# Mutating a nanobody against a Vibrio OmpR/PhoB-type domain

The target is an OmpR/PhoB-type domain-containing protein from Vibrio, possibly just one domain of it: MNNEIYLGDLTLDTETRNITNKQGNKIHLRPHLFAVLCLLLENPGQPVPRKDIVSVCWDNQPMPTQALTNVVYYLRNVFIRLRVSNIKIVTIPRYGYTLFIIPNTDERDRLASEKHPKASTQQLSSAHSGE

The starting binder is a 120-residue nanobody (VHH): DVQLVESGGGLVQPGGSLRLSCAASGDISRVFRMGWYRQAPGKQRELVATISIADFAKYADSVKGRFTISRDNAKNTVYLQMNSLRPEDTAVYYCNAKSFGNYINGLDYWGQGTLVTVSS

The predicted pose of the binder on its target:
Amino acid sequence: MNNEIYLGDLTLDTETRNITNKQGNKIHLRPHLFAVLCLLLENPGQPVPRKDIVSVCWDNQPMPTQALTNVVYYLRNVFIRLRVSNIKIVTIPRYGYTLFIIPNTDERDRLASEKHPKASTQQLSSAHSGE
Amino acid sequence: DVQLVESGGGLVQPGGSLRLSCAASGDISRVFRMGWYRQAPGKQRELVATISIADFAKYADSVKGRFTISRDNAKNTVYLQMNSLRPEDTAVYYCNAKSFGNYINGLDYWGQGTLVTVSS
């Protein structure tokens, strides 16, 4: 397993707990931020219950009710500060959180430009049969 | 794609030790979890241990205190140190890696397996 994990436009350094965007902007994640982010990444697209996140990341210790909510809020701000839009943490009300990694804007724009009819475009012999 | 090569299996007496290695190659920069599973004849494959990018280690209850998973990122290798081996640990041990493939779900990669036999 590599020290650096690639998440599209982000690089996560697991030894230093630094997260870096492709422009080289770097933010250090405190231990709970890093732990929660990693746990959600390990369950991509899968809801993770609050109790499981707390059990793993706070080692079942008592903690303020808002601690996890605050960590998630801070993580969302990290993504904003790094100008990253292809990773989202979604709140599942009364249950927990899910992390999604989605296609970035450049991929979306490329796909959209391929779909634009640019004049009488030569279609391949296999027609678009009823989109 | 991720390729996994296991090594270190063999025949050992009860109470003995073995260390399994799993070397990963290919598109490993998206691997976020590696681990070991085992399958004895006639049984379902079961989790033995995993290690995550945050060094979260998980163990099956049957191996806690006896087995230790670790990693060497310079070699892209994960190890399973197996101590105090018992006959019921006899199985084919498979390395597993999970990576971010399509973003909706992770992709699982498996090695070919290495046989561990614990008998007198």

The site spans the target's N-terminus and nearby strand (M1 to G8), a helix and loop (F34 to G45), V56 and C57, and a C-terminal stretch from I101 onward. Numbering is sequential along each chain and follows no antibody scheme.

All structures and outcomes here are computed, so treat them as plausible but untested. Each variant is built on and compared with the baseline, the best design so far, and its mutations carry forward only if it comes out ahead.

## R33I/Y103I

This variant puts isoleucine at the binder's R33 in CDR1 and Y103 in CDR3. The starting design has no reliable docking position, so neither has known contacts. Against that baseline, predicted binding is judged worse. The variant doesn't dock convincingly either, leaving no contacts to explain the drop.

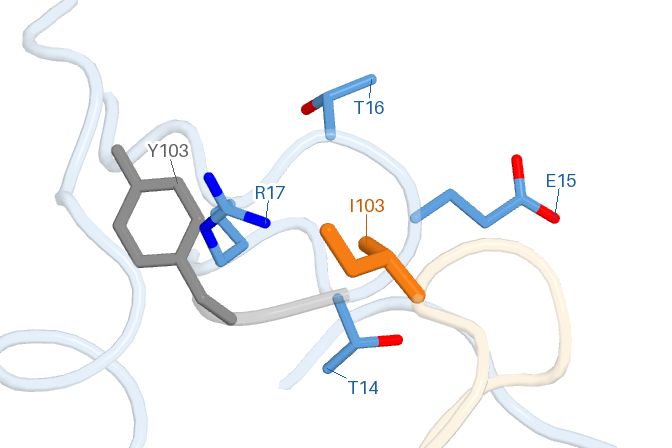
Y103I near target T14, E15, T16 and R17, with the old binder overlaid on the new pose, the old side chain gray, the new one orange and target residues blue. Throughout, dashed lines are the polar contacts of just the one model drawn; some don't hold up in repeat predictions, and the text doesn't count them.

## V31A/N105D

The binder's V31 in CDR1 gets smaller and N105 in CDR3 becomes acidic, again with no known partners. The affinity prediction points down. Placement remains uncertain, so there is no structural explanation to offer.

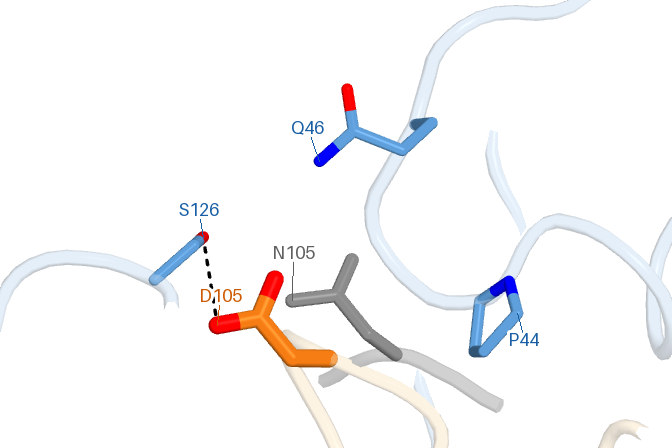
N105D with target P44, Q46 and S126.

## S29G/F32M

Both mutations are in CDR1 of the still unplaced starting design. When they are introduced, predicted binding improves, and this becomes the baseline.

There is now a credible pose. G29 makes a backbone-to-backbone hydrogen bond with target Y6, and M32 rests against target I5 and L41. Glycine may let the loop approach the strand while flexible methionine fits the hydrophobic surface, but their contributions can't be separated.

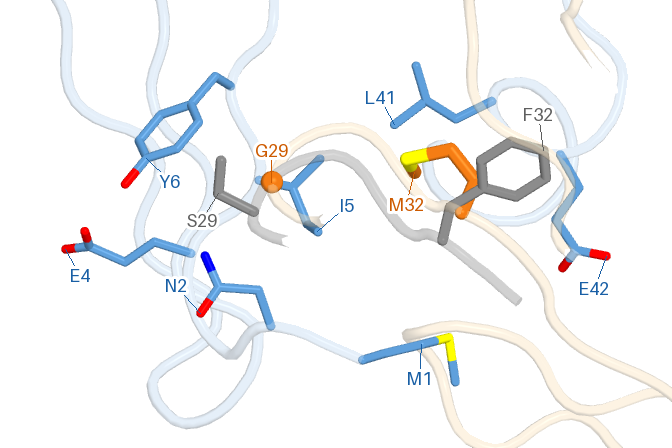
F32M and S29G with target residues including I5, Y6, L41 and E42.

## F56M/F100W

The binder's F56 in CDR2 lies against target A35, V56 and C57, while F100 in CDR3 contacts target L7, P44 and I101. What this pair does, basically, is leave predicted binding about where it was, so the baseline stays.

M56 keeps only target V56, and W100 loses target L7. As the pose shifts, binder I53 trades target T14 for L41, K98 settles against target P44, and N73 loses its hydrogen bond to target M1. The gains and losses plausibly cancel.

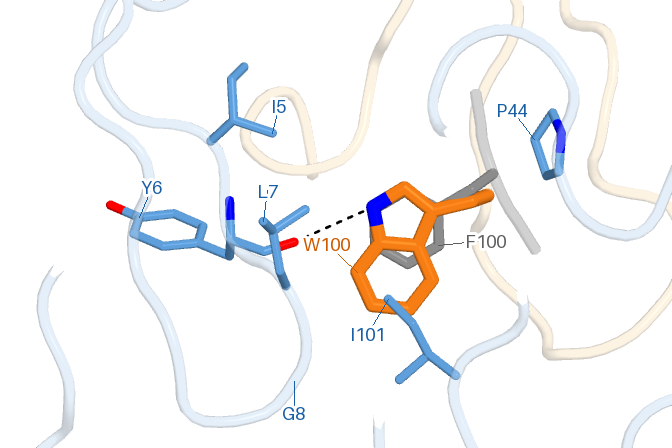
F100W with target residues including L7, P44 and I101.

## R33W

The binder's R33 forms a salt bridge with target E42 and hydrogen-bonds to its backbone. Compared with the baseline, the tryptophan variant is predicted to bind far worse.

It no longer docks reliably. Tryptophan is bulky and uncharged, so the likely problem is losing the partner for E42, perhaps with crowding too. As a lone mutation, it gives direct evidence that this position matters.

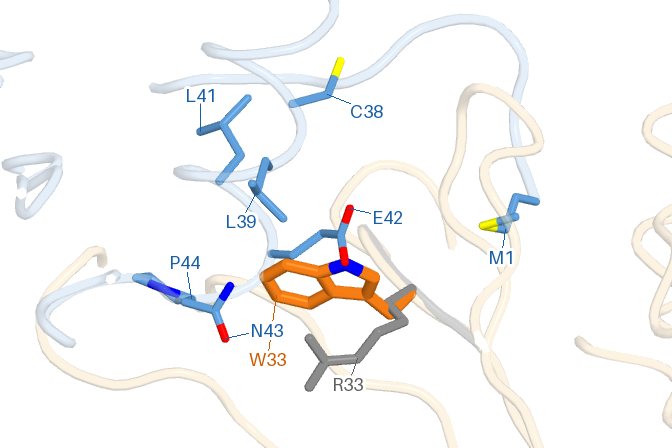
R33W overlaid on the earlier pose, near target L41, E42 and N43.

## G29I/F56M

The binder's G29 pairs with the backbone of target Y6, and F56 covers target A35, V56 and C57. Predicted affinity goes down for this combination.

I29 leans on target N2 and Y6 in place of the backbone bond, while M56 keeps the phenylalanine's partners. The binder shifts, gaining contacts with target M1 and C38, but R33 and S52 lose hydrogen bonds to target E42. Since F56M also appeared in a neutral variant, the branched side chain at 29 is the likelier culprit, though it isn't isolated.

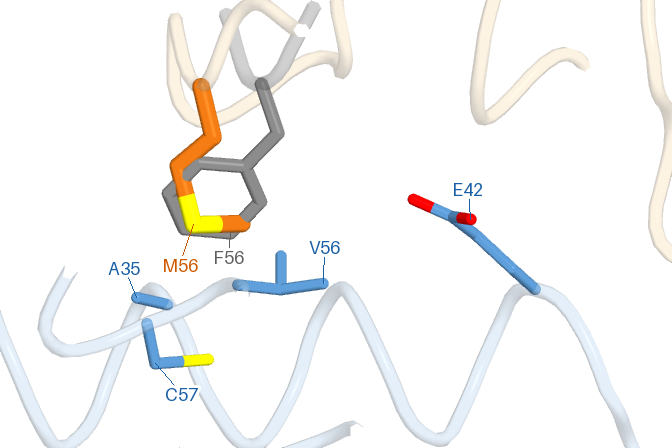
F56M with target A35, E42, V56 and C57.

## R33S/K98L

The binder's R33 holds target E42, and K98 in CDR3 only grazes target E42 and P44. With both mutations in, modelled binding is greatly weakened.

No dependable pose survives. Both positive charges near E42 are gone, and since small serine and large tryptophan each accompany a collapse, the missing arginine looks like the common cause.

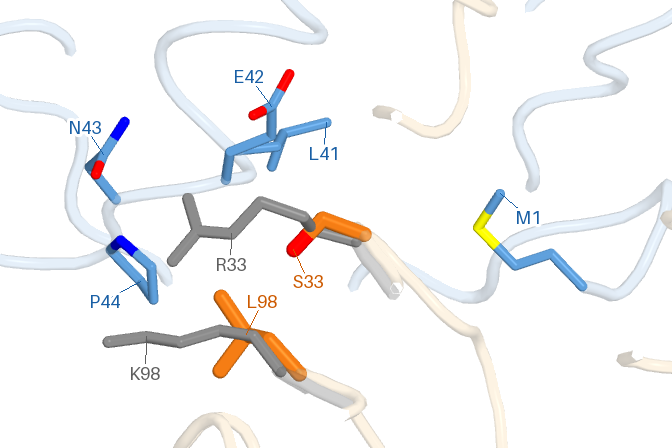
R33S and K98L overlaid on the earlier pose, near target E42, N43 and P44.

## F56P

Here proline replaces the binder's F56, the ring lying over target A35, V56 and C57. What that does is sharply reduce predicted binding.

The model can't place this variant with confidence. Proline offers little reach and restricts the backbone, so it may both uncover the patch and distort CDR2.

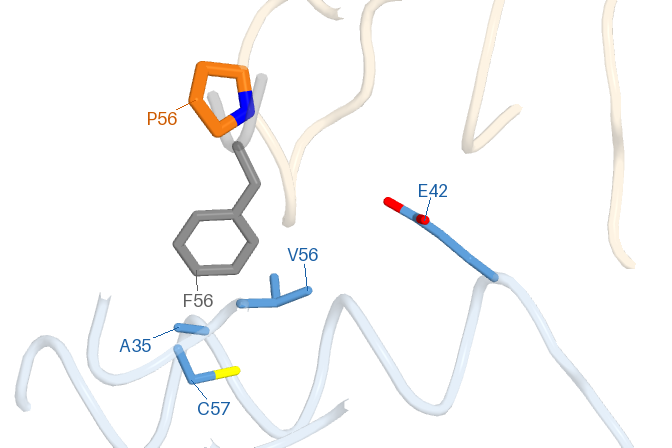
F56P with target A35, E42, V56 and C57.

## I53V/K98R

The binder's I53 in CDR2 touches target I5, T14 and C38, while K98 sits at the fringe of target E42 and P44. This variant's predicted binding is judged far better, and it becomes the baseline.

V53 contacts target M1, T14 and C38, and R98 hydrogen-bonds to the backbone of target E42. The pose shifts so that binder M32 reaches target C38, F100 reaches I5 and N73 reaches N3, although R33 and S52 give up hydrogen bonds to E42. Arginine's reach and valine's smaller size may together allow a snugger fit.

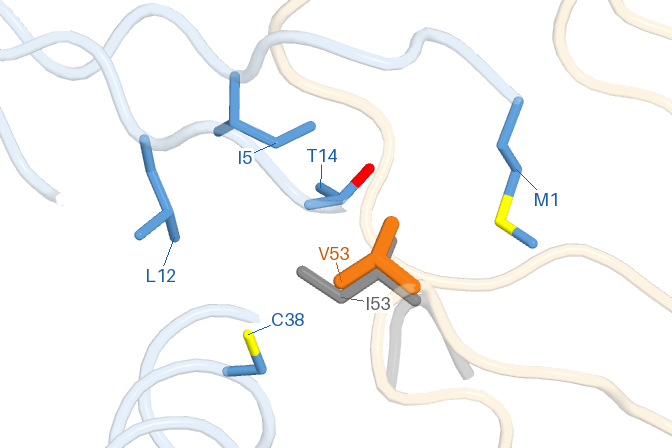
I53V with target M1, I5, L12, T14 and C38.

## R30Y/L107S

The binder's R30 in CDR1 sits near the like charge of target R110, and L107 in CDR3 brushes target K118. The affinity prediction falls steeply.

Y30 lies against target E4 and I5, and S107 has no lasting contact. The shifted binder gains some CDR3 contacts but loses the G29 backbone bond to target Y6, along with packing on target M1 and N2. Disturbing CDR1 probably costs more than relieving the repulsion saves.

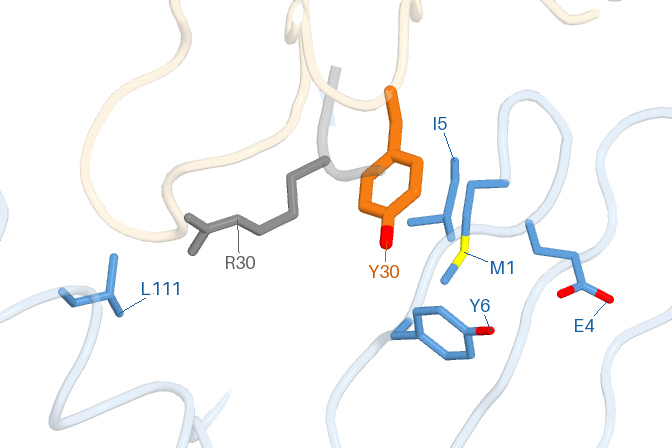
R30Y with target residues including E4, I5 and Y6.

## G106A

The binder's G106 in CDR3 has only glancing contact with target E42, P44 and K118. Adding a methyl group improves predicted binding, and G106A joins the baseline.

A106 itself still only skims E42 and P44. In the adjusted pose, binder F100 gains target I101, while N105 loses a hydrogen bond to target Q46. The benefit is probably indirect, with alanine steadying the loop that presents F100.

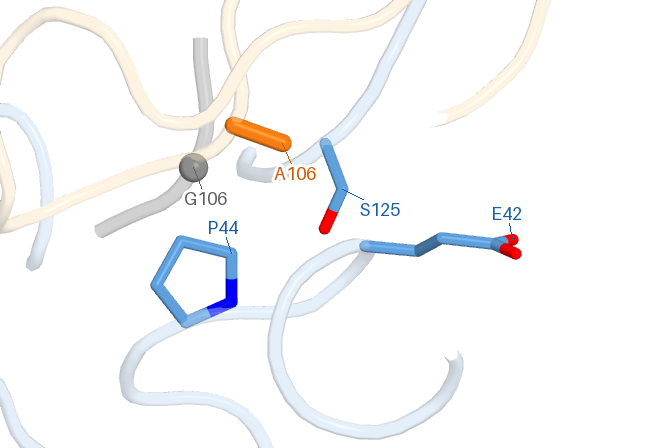
G106A with target E42, P44 and S125.

## Y103R/L107I

The binder's Y103 hydrogen-bonds to the backbone of target G8 and rests on target I101 and E107, whereas L107 has no persistent partner. These mutations cut predicted binding heavily.

The pose becomes unreliable. Losing tyrosine's combination of ring and hydroxyl is the obvious suspect, though isoleucine could also alter the loop.

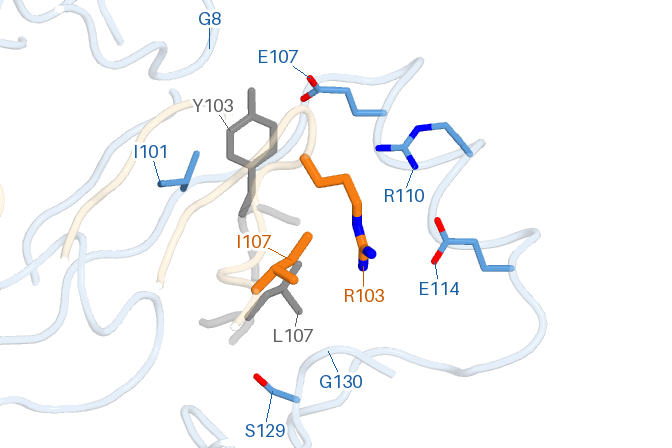
Y103R and L107I overlaid on the earlier pose, near target G8, I101, E107 and R110.

## R30L/F100I

The binder's R30 now just brushes target Y6, while F100 is nestled among target I5, L7, L41, P44 and I101. Against the baseline, predicted binding is judged much worse.

No trustworthy pose emerges. Isoleucine is hydrophobic but may be too short to fill the space a ring occupies. R30 was also replaced in an earlier large loss, so it could share the blame.

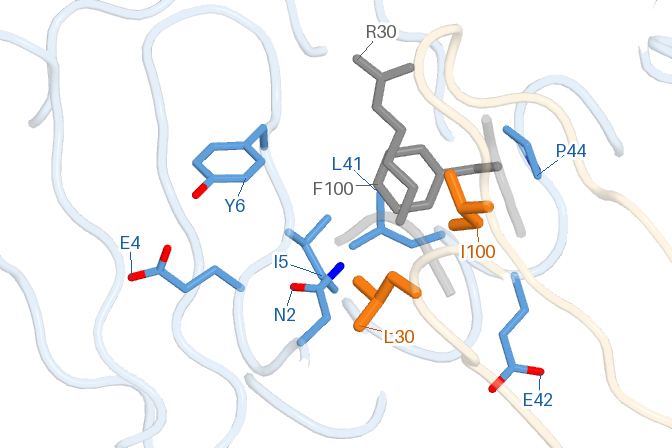
F100I and R30L with target residues including I5, Y6, L41 and P44.

## V53Y/F56I

Both are in CDR2, where V53 touches target M1, T14 and C38, and F56 spans target A35, V56 and C57. Predicted affinity drops a long way.

Y53 contacts target I5 and T14 but loses M1 and C38, and I56 retains only target V56. Binder A54 picks up target A35 as the pose moves. A rigid ring may be awkward at 53, and isoleucine may cover too little at 56.

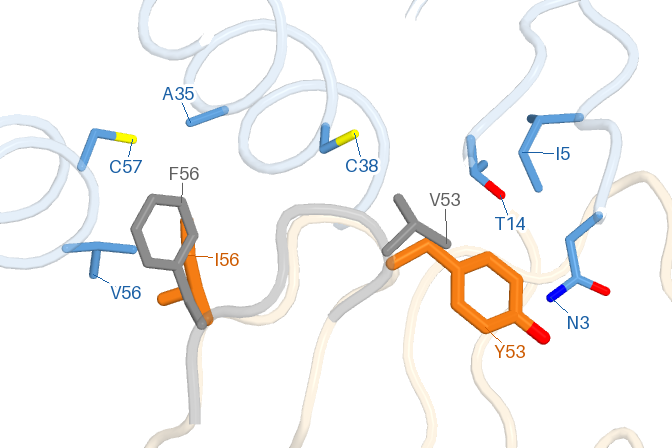
V53Y and F56I with target residues including I5, T14, C38 and V56.

## Y103R/D108S

The binder's Y103 engages target G8, I101 and E107, and D108 in CDR3 lies against target S126. When both are replaced, modelled binding is much weakened.

R103 ends up on target L111, S108 finds no stable partner, and the shift pulls binder V53 off target M1. Y103R has now accompanied large losses with different companions, which suggests the tyrosine matters.

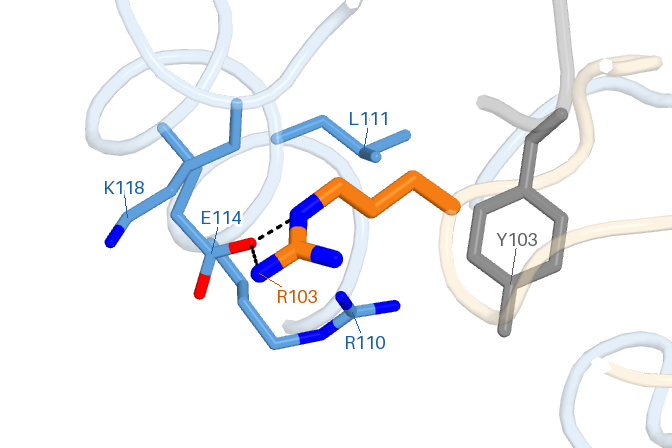
Y103R with target R110, L111, E114 and K118, the old binder overlaid on the new pose.

## V53Q/D108L

The binder's V53 contacts target M1, T14 and C38, and D108 touches target S126. What this pair does is boost predicted binding, making it the baseline.

Q53 lies along target M1 and I5 and hydrogen-bonds to the backbone of target N2. L108 only skims target A119, S120 and L124. With the pose shift, binder D27 forms a salt bridge to target R110, though it also nears target E114. R30 bonds to the backbone of target Y6, and N73 loses a bond to target N3. Glutamine's slim chain and polar tip seem suited to exposed backbone, but D108L may contribute too.

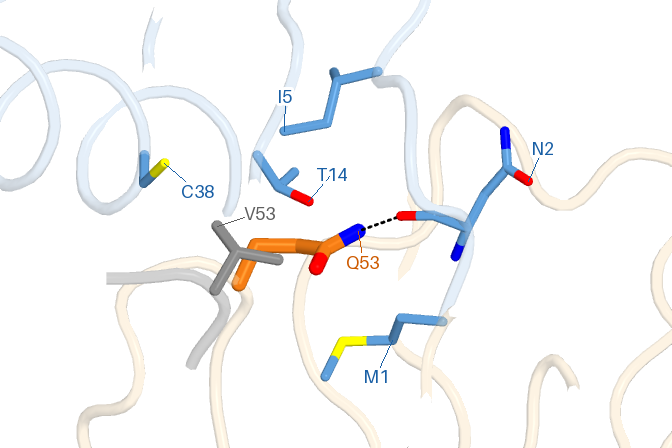
V53Q with target M1, N2, I5, T14 and C38.

## F100D/I104Y

The binder's F100 sits among target I5, L7, L41, P44 and I101, while I104 in CDR3 lightly touches target P44 and G45. This variant is predicted to bind far worse than the baseline.

It has no convincing pose. Burying aspartate among hydrophobic side chains would be costly, which makes it the likely cause, although I104Y isn't tested alone.

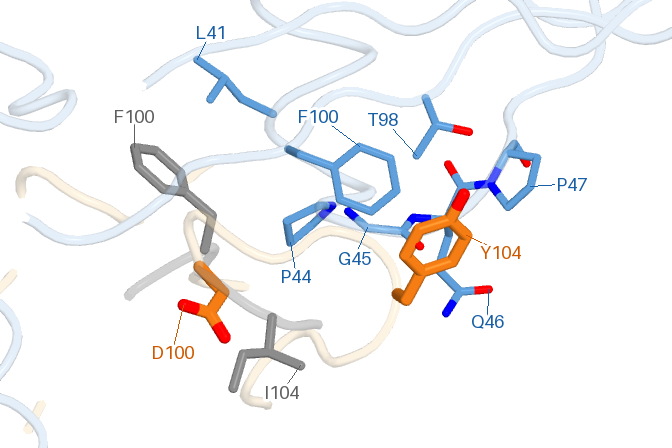
F100D and I104Y overlaid on the earlier pose, near target L41, P44, G45 and Q46.

## What this target wants from a binder

The best design carries S29G/F32M/I53Q/K98R/G106A/D108L. It has a confidently modelled interface and is predicted to bind far better than the start: DVQLVESGGGLVQPGGSLRLSCAASGDIGRVMRMGWYRQAPGKQRELVATISQADFAKYADSVKGRFTISRDNAKNTVYLQMNSLRPEDTAVYYCNARSFGNYINALLYWGQGTLVTVSS

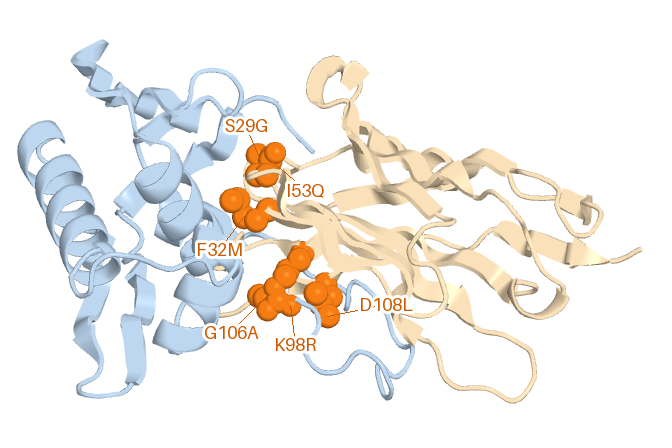
The final complex, with the target pale blue, the binder pale orange and side chains that differ from the start as orange spheres.

The predictions favor a CDR1 that hugs the target's early strand, with glycine at 29, arginine at 30 bonding to the backbone of target Y6, and methionine at 32 against target I5, C38 and L41. Around target E42 they favor arginines, with R33 supplying the salt bridge and R98 bonding to the E42 backbone and to target N43.

Aromatic rings suit the hydrophobic patches: binder F56 over target A35, V56 and C57, F100 between target L7, L41, P44 and I101, and Y103 beside target G8 and E107. Position 53 seems to want a compact or flexible side chain next to the target's N-terminus, which framework residues R71 and N73 also contact. Alanine at 106 appears to help through loop shape.

The predictions most clearly disfavor tryptophan at 33 and proline at 56. Paired mutations also argue against serine at 33, isoleucine at 29, hydrophobic replacements at 30, tyrosine at 53, isoleucine at 56, isoleucine or aspartate at 100, and arginine at 103.